Reshaping a small helical binder against a fascin-domain protein

The target was a fascin domain-containing protein from Sclerotiniaceae, and the binder was a miniprotein of 67 residues. The site on the target posed a mixed chemical problem. Greasy side chains (I49, I77, V83, I97) lay close to two acids, E64 and E76, and among them ran loops rich in glycine, where the target's own backbone was open to hydrogen bonding. A binder there had to cover the greasy patches, answer the negative charges and avoid crowding the loops.

Target sequence: MSFKVPEMSDAFEKDDTTSTTSIPTPTHSSIDDHFCETIDNAVPEPGGIFIIRKRGYGKVITLEDGNLQLKSSISEIGGCHWVCVEKNGWLGFRNCISGTYIEHDGRGKFYAKATRHKDYESFCVRKHPDGDYLLLTRHWSKLWKMDIKRSSDGLNELIETETGGTTWQFVKVI

Starting binder sequence: MPEKPINEMTDEEFKEVLDKMPYLPPKIRKKLLKAKKEGDLKELKAVRKSYAKPPKWLEEGIKELEQ

Backbone model:
Amino acid sequence: MSFKVPEMSDAFEKDDTTSTTSIPTPTHSSIDDHFCETIDNAVPEPGGIFIIRKRGYGKVITLEDGNLQLKSSISEIGGCHWVCVEKNGWLGFRNCISGTYIEHDGRGKFYAKATRHKDYESFCVRKHPDGDYLLLTRHWSKLWKMDIKRSSDGLNELIETETGGTTWQFVKVI
Amino acid sequence: MPEKPINEMTDEEFKEVLDKMPYLPPKIRKKLLKAKKEGDLKELKAVRKSYAKPPKWLEEGIKELEQ
């Protein structure tokens, strides 16, 4: 099982710096031909474009048919690319195609129809020990959390909860 | 935003539309250009799904391509 991995650092070679982070490296074996460059465990920061993924489900937050959904496939032209912006200290996530923002409705549901970044479209993030992030919503004077509700028919719905919450991986698109 | 349907735009006119989209990733830009150039109705309908209120250049273009 030869692996050249390392030294074959051909396309890889550009920066072998390693680091102190324990990189899991599932390895990019030498594939010089990547069509898309991403950073799998990025920090959600203003200016970046992200796919927002639920790691255990393999699903990403996607705008489709005017509704916000969790989808298993990442369409290169679909609605799963979100630019992170900031207004008055609050993050917002604006769809790269539609230009609308992820928002809650004050009653526990999420949409992405808003054309402005106001209270219901305001988020902050909290890093969780598992390495991913809680997405916290501005809910009046409190912070609620984005979570997933699974129905008995297997569908997954994004919901806003006061005490629950799940973690999200931010995959930065370069 | 131009009112001309996408299938009536030149490639350069559509590039100007795409240049006005904030933060459009290069790979998505490339796929949009290809879909316009080829009149790819399936891909254009996929783009429409990303909108709650699709722009007129897209809706009218899809309508004309379906004829």

In the starting design, a loop placed Y23 and P25 on the target's I49. The second helix followed, with K27 and K31 forming salt bridges to E76, while I28 and L32 covered H81 and I77. On the third helix, E43 and V47 lay against I77, K49 paired with E64, and S50 hydrogen-bonded to the backbone of G79. Just beyond, Y51 rested on I97 and S98. The structures and the binding effects described here are all model predictions, and experiments might show something different.

The first mutant was A52P, in the loop after the third helix. It was much less likely to bind, by the model. A52 had made only slight contact with the target's G66 and K113, and with proline there the complex could no longer be predicted with confidence. Proline's rigid ring may not have suited this stretch of chain. The working design stayed as it was.

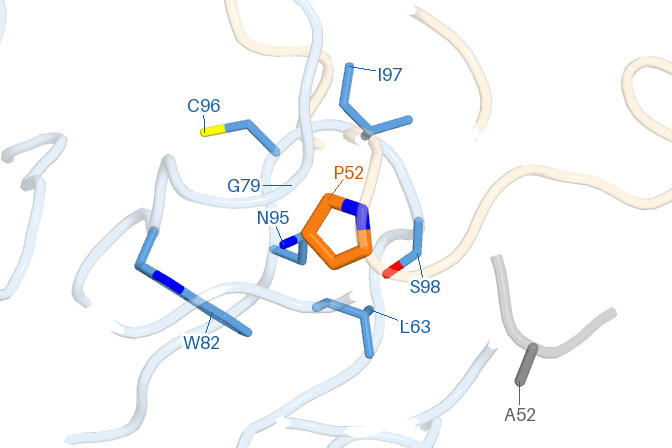
A52P, with the old side chain in gray, the new one in orange and target residues L63, G79, W82, N95, C96, I97 and S98 in blue, the mutant being laid onto the earlier design's pose. Dashes in these pictures mark polar contacts in a single prediction; the discussion ignores those that don't recur across predictions.

P25V changed the loop ahead of the second helix, and its predicted binding was about the same. P25 had touched the target's I49 and C96; V25 kept only I49. Nearby, Y23 gave up V83 but reached C96, S98 and G99, while K27 lost F35. These gains and losses may have roughly offset each other. P25 was retained.

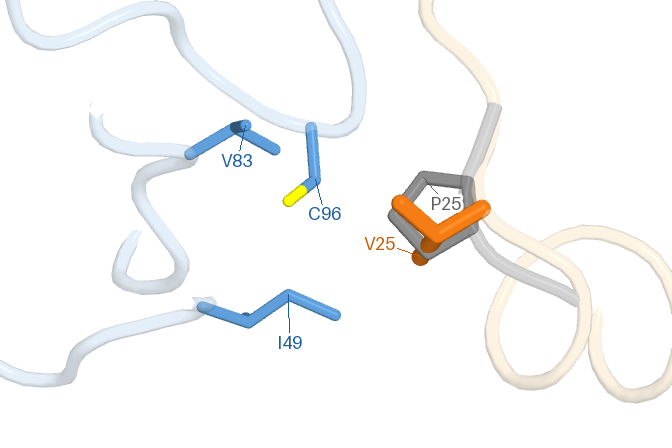
Close-up of P25V beside target residues I49, V83 and C96, with the old binder laid onto the new pose.

I28Q, on the second helix, was predicted to bind worse. I28 had covered the target's H81, and the glutamine mutant gave no dependable model of the complex. A likely reason is that a polar side chain was a poor substitute for a greasy one here. I28 remained in the working design.

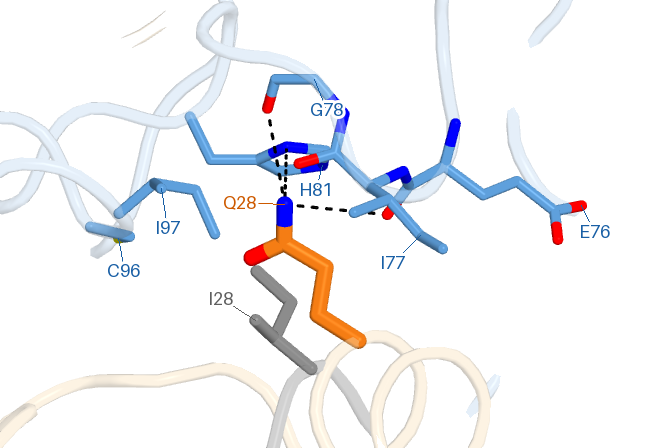
Close-up of I28Q beside target residues E76, I77, G78, H81, C96 and I97.

On the third helix, V47I added a single carbon to a side chain that lay against the target's I77. Predicted binding was far weaker, and the model lost confidence in how the two proteins fitted together. The extra bulk may have been more than this spot could hold. The working design kept V47.

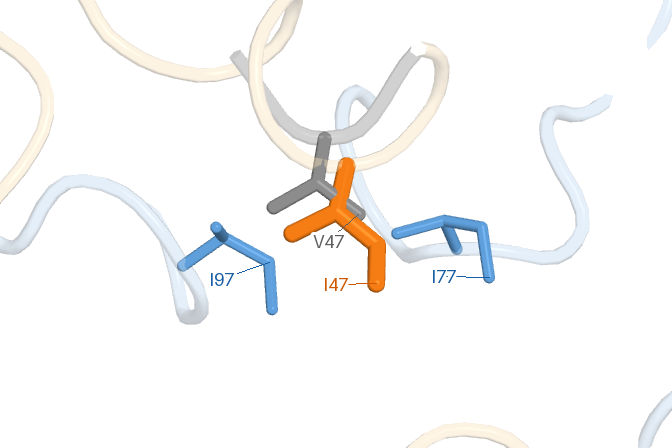
Close-up of V47I beside target residues I77 and I97.

A52L returned to the loop after the third helix, and this mutant was about as likely to bind as the working design, by the model. L52 made fuller contact with the target's G66 and K113 than alanine had, though K27 lost its contact with F35. The added contact brought no predicted gain, and A52 stayed.

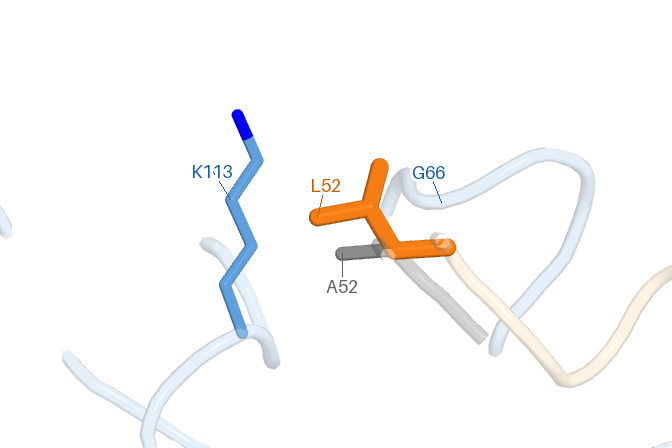
Close-up of A52L beside target residues G66 and K113.

M21I, in the loop before Y23, was predicted to bind far worse. M21 had only grazed the target's I97, yet the isoleucine mutant left no trustworthy model of the complex. So slight a contact does not explain so large a drop. The working design went on with M21.

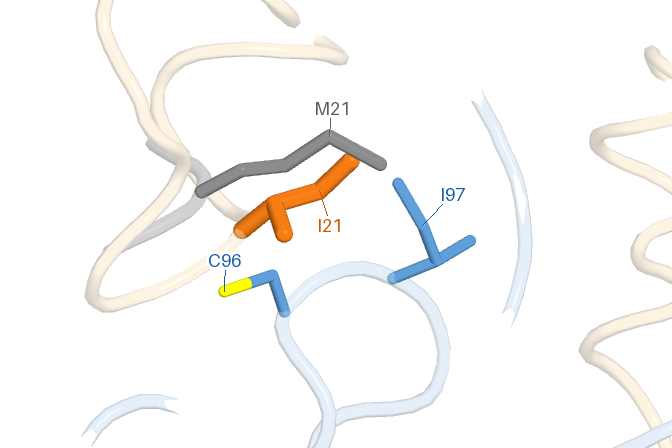
Close-up of M21I beside target residues C96 and I97.

Y23L replaced an aromatic loop residue with a smaller greasy one, and predicted binding was weaker. Y23 had lain on the target's I49 and V83; with leucine, no reliable placement of the binder emerged. Greasiness alone was perhaps not enough here without the broad aromatic ring. Y23 was kept.

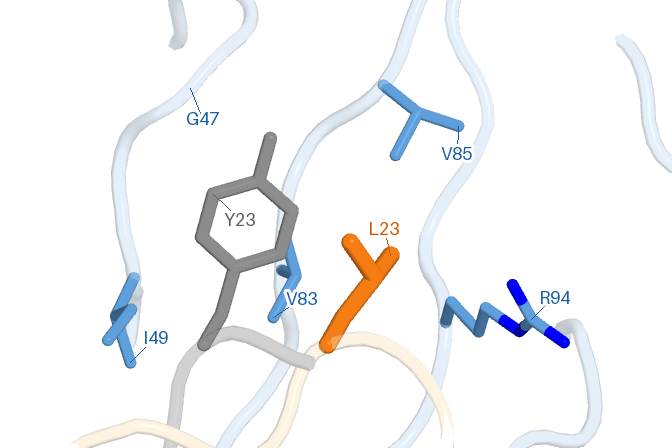
Close-up of Y23L beside target residues G47, I49, V83, V85 and R94.

Y23W, at the same position, was predicted to bind better, and it became the working design. W23 left I49 and V83 for the target's R94, C96, S98 and G99, and its side chain hydrogen-bonded to the backbone of I97. K27 also gained contact with I174, including a hydrogen bond to its backbone. The larger aromatic side chain, which can also form a hydrogen bond, probably suited this mixed surface.

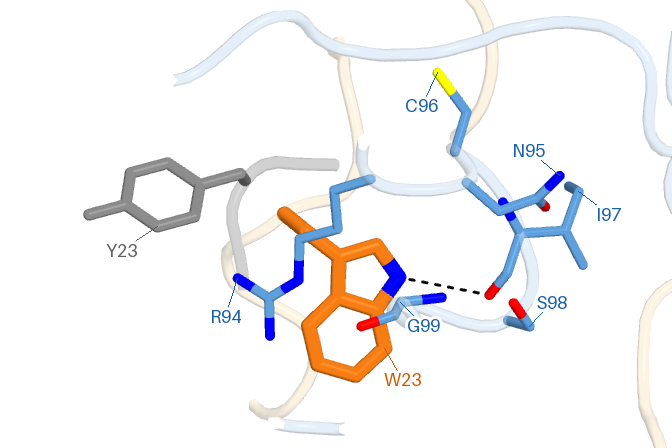
Close-up of Y23W beside target residues R94, N95, C96, I97, S98 and G99, with the old binder laid onto the new pose.

I28A, on the second helix, was much less likely to bind, by the model. In the working design I28 now lay against the target's C96, and once it was cut back to alanine the predicted complex became uncertain. Alanine is greasy but small, so the lost bulk may have mattered. I28 stayed in place.

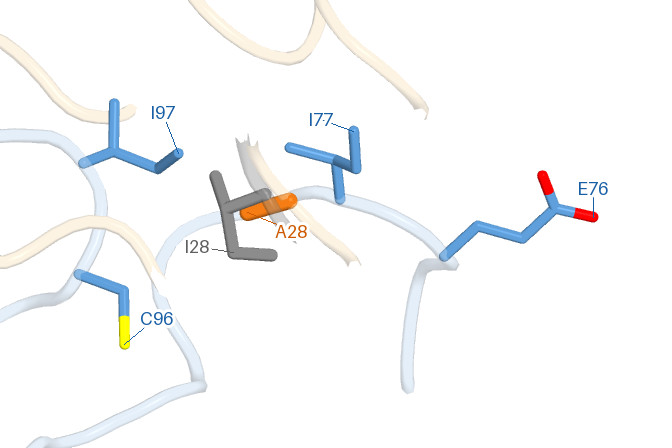
Close-up of I28A beside target residues E76, I77, C96 and I97.

Y51F removed only a hydroxyl group, at the end of the third helix, and predicted binding was essentially unchanged. Y51 had hydrogen-bonded to the backbone of the target's I97 while resting on I97 and S98. F51 lost the hydrogen bond but kept both contacts, which suggests that the ring counted for more than the hydroxyl. The working design held on to Y51.

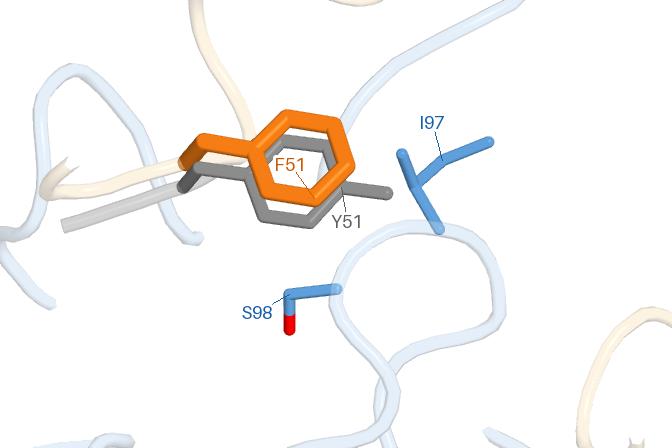
Close-up of Y51F beside target residues I97 and S98.

V47S put a small polar side chain on the third helix, and the mutant was predicted to bind better. It became the working design. S47 still touched the target's I77, as valine had, while its neighbor E43 gained contact with E76 and hydrogen bonds to the backbones of E76 and I77. A slimmer residue at 47 may have let the helix settle more favorably.

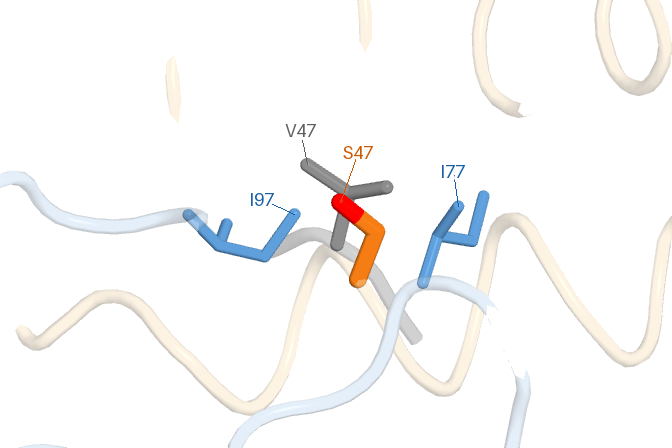
Close-up of V47S beside target residues I77 and I97.

S50A took a hydroxyl group off the third helix, and predicted binding was far stronger, so this mutant became the working design. S50 had hydrogen-bonded to the backbone of the target's G79 and touched I97; A50 kept only the contact with I97. Elsewhere, W23 gained a hydrogen bond to the backbone of C96 and S47 one to the backbone of I77, while K31 lost I77. A small nonpolar side chain possibly suited the greasy I97 better, but the contacts only partly account for so large a gain.

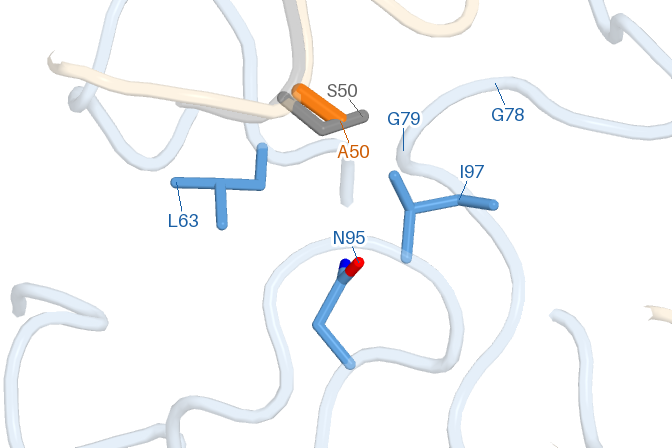
Close-up of S50A beside target residues L63, G78, G79, N95 and I97.

A46Q placed a long polar side chain on the third helix, and it was predicted to bind far worse. A46 had only brushed the target's S75, I77, G78 and G79. Q46 did form a hydrogen bond with S75, but E43 lost its contact with S75 and its hydrogen bond to the backbone of E76, and W23 lost its bond to the backbone of C96. The larger side chain may have disturbed better-placed neighbors. A46 was kept.

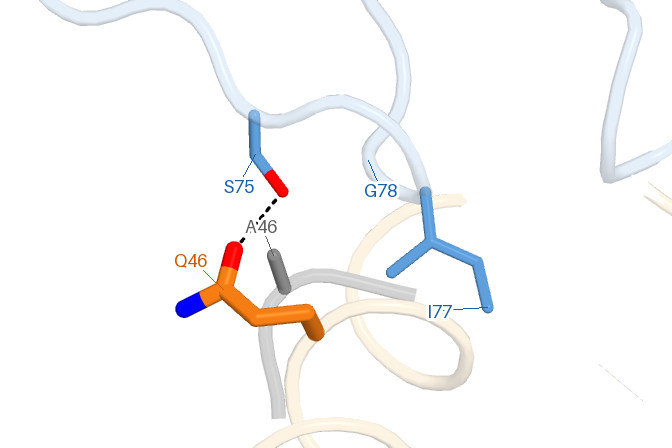
Close-up of A46Q beside target residues S75, I77 and G78.

E43N shortened a side chain on the third helix and removed its charge, and predicted binding was much weaker. E43 had touched the target's S75, E76 and I77 and hydrogen-bonded to the backbones of the last two; with asparagine, the model settled on no clear arrangement. The shorter side chain may not have reached the same partners. E43 stayed.

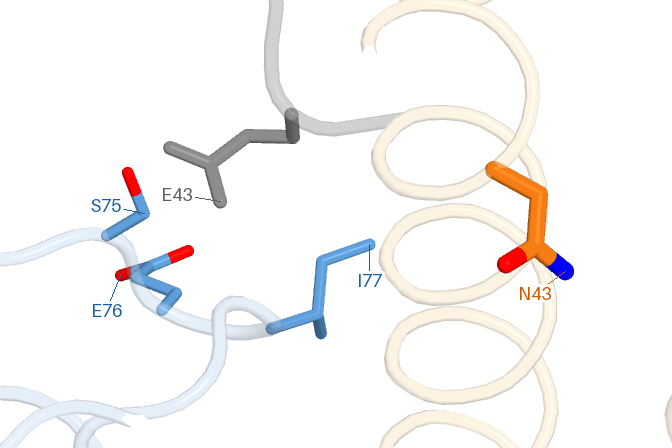
Close-up of E43N beside target residues S75, E76 and I77, with the mutant laid onto the earlier design's pose.

Y51F was tried again, now in the changed working design, and it was once more about as likely to bind, by the model. F51 kept I97 but lost S98 and the hydrogen bond to the backbone of I97. W23 lost its contact with C96 and its hydrogen bond to that residue's backbone, and P25 lost V83. Why these losses cost so little in the prediction is not clear from the contacts. Y51 was retained.

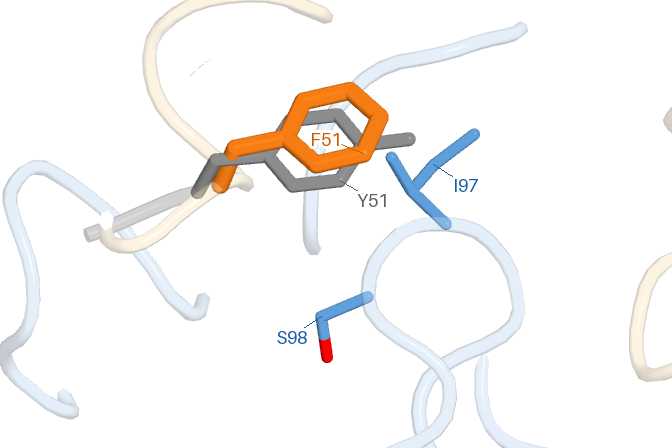
Close-up of Y51F in the later working design, beside target residues I97 and S98.

S47A removed the hydroxyl group from the serine on the third helix, with no real change in predicted binding. S47 had hydrogen-bonded to the backbone of the target's I77 and touched its side chain; A47 kept the touch alone, and K31 lost F35. Small size at this position thus seemed to matter more than the hydrogen bond. The working design kept S47.

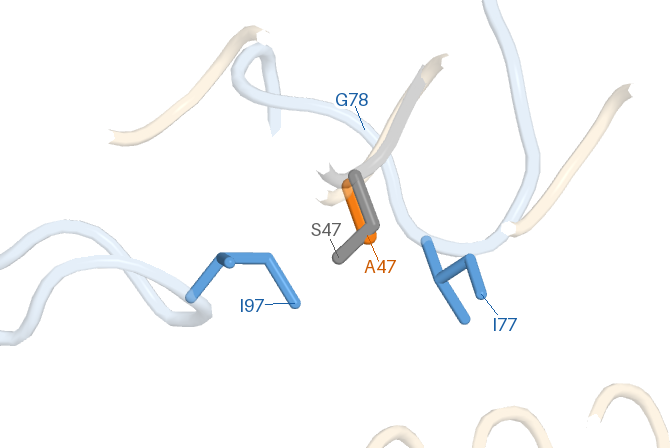
Close-up of S47A beside target residues I77, G78 and I97.

The best design overall was therefore the starting binder with Y23W + V47S + S50A, and it was predicted to bind far better than the design it came from.

Final binder sequence: MPEKPINEMTDEEFKEVLDKMPWLPPKIRKKLLKAKKEGDLKELKASRKAYAKPPKWLEEGIKELEQ

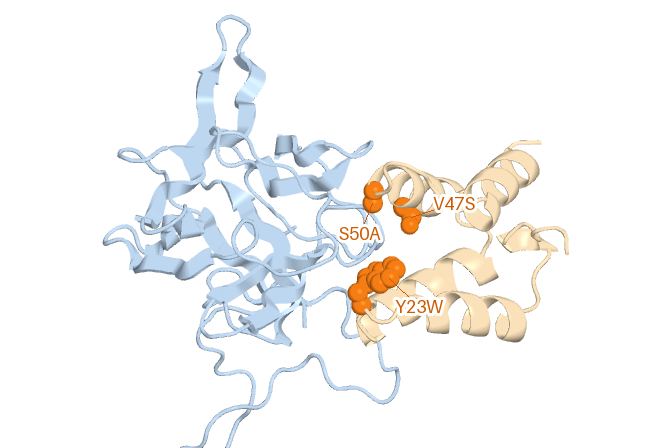
The whole final complex, with the target in pale blue, the binder in pale orange and the side chains that differ from the start as orange spheres.

What did this target want from a binder, as far as the predictions go? At position 23 they favored a large aromatic side chain: tryptophan, beside R94, C96, S98 and G99, was predicted to do better than tyrosine, and leucine worse. At 28 they favored a side chain both greasy and bulky, since polar glutamine and small alanine each fell short of isoleucine.

The third helix called for slim residues where it passed close to the target. At 47, serine and alanine were predicted to be about equal, valine was weaker and isoleucine weaker still. At 50, alanine was favored over serine, even at the cost of a hydrogen bond. At 46, the one larger residue tried, glutamine, was strongly disfavored. Between them, E43 appeared valuable for its hold on the backbones of E76 and I77, though asparagine was the only alternative tested.

Other positions were more tolerant. Phenylalanine served about as well as tyrosine at 51, and valine about as well as proline at 25. Position 52 accepted leucine but not proline, and M21 was best left alone, for reasons the contacts did not reveal. K31 and K49 were never varied, but they kept their salt bridges to E76 and E64 in the final design, and positive charge facing those acids makes chemical sense.

The predictions therefore advised against extra bulk on the inner face of the third helix, against trimming or adding polarity at I28, and against judging a replacement by its new contacts alone: Q46 gained a hydrogen bond and was predicted to bind far worse, while A50 gave one up and was predicted to bind far better.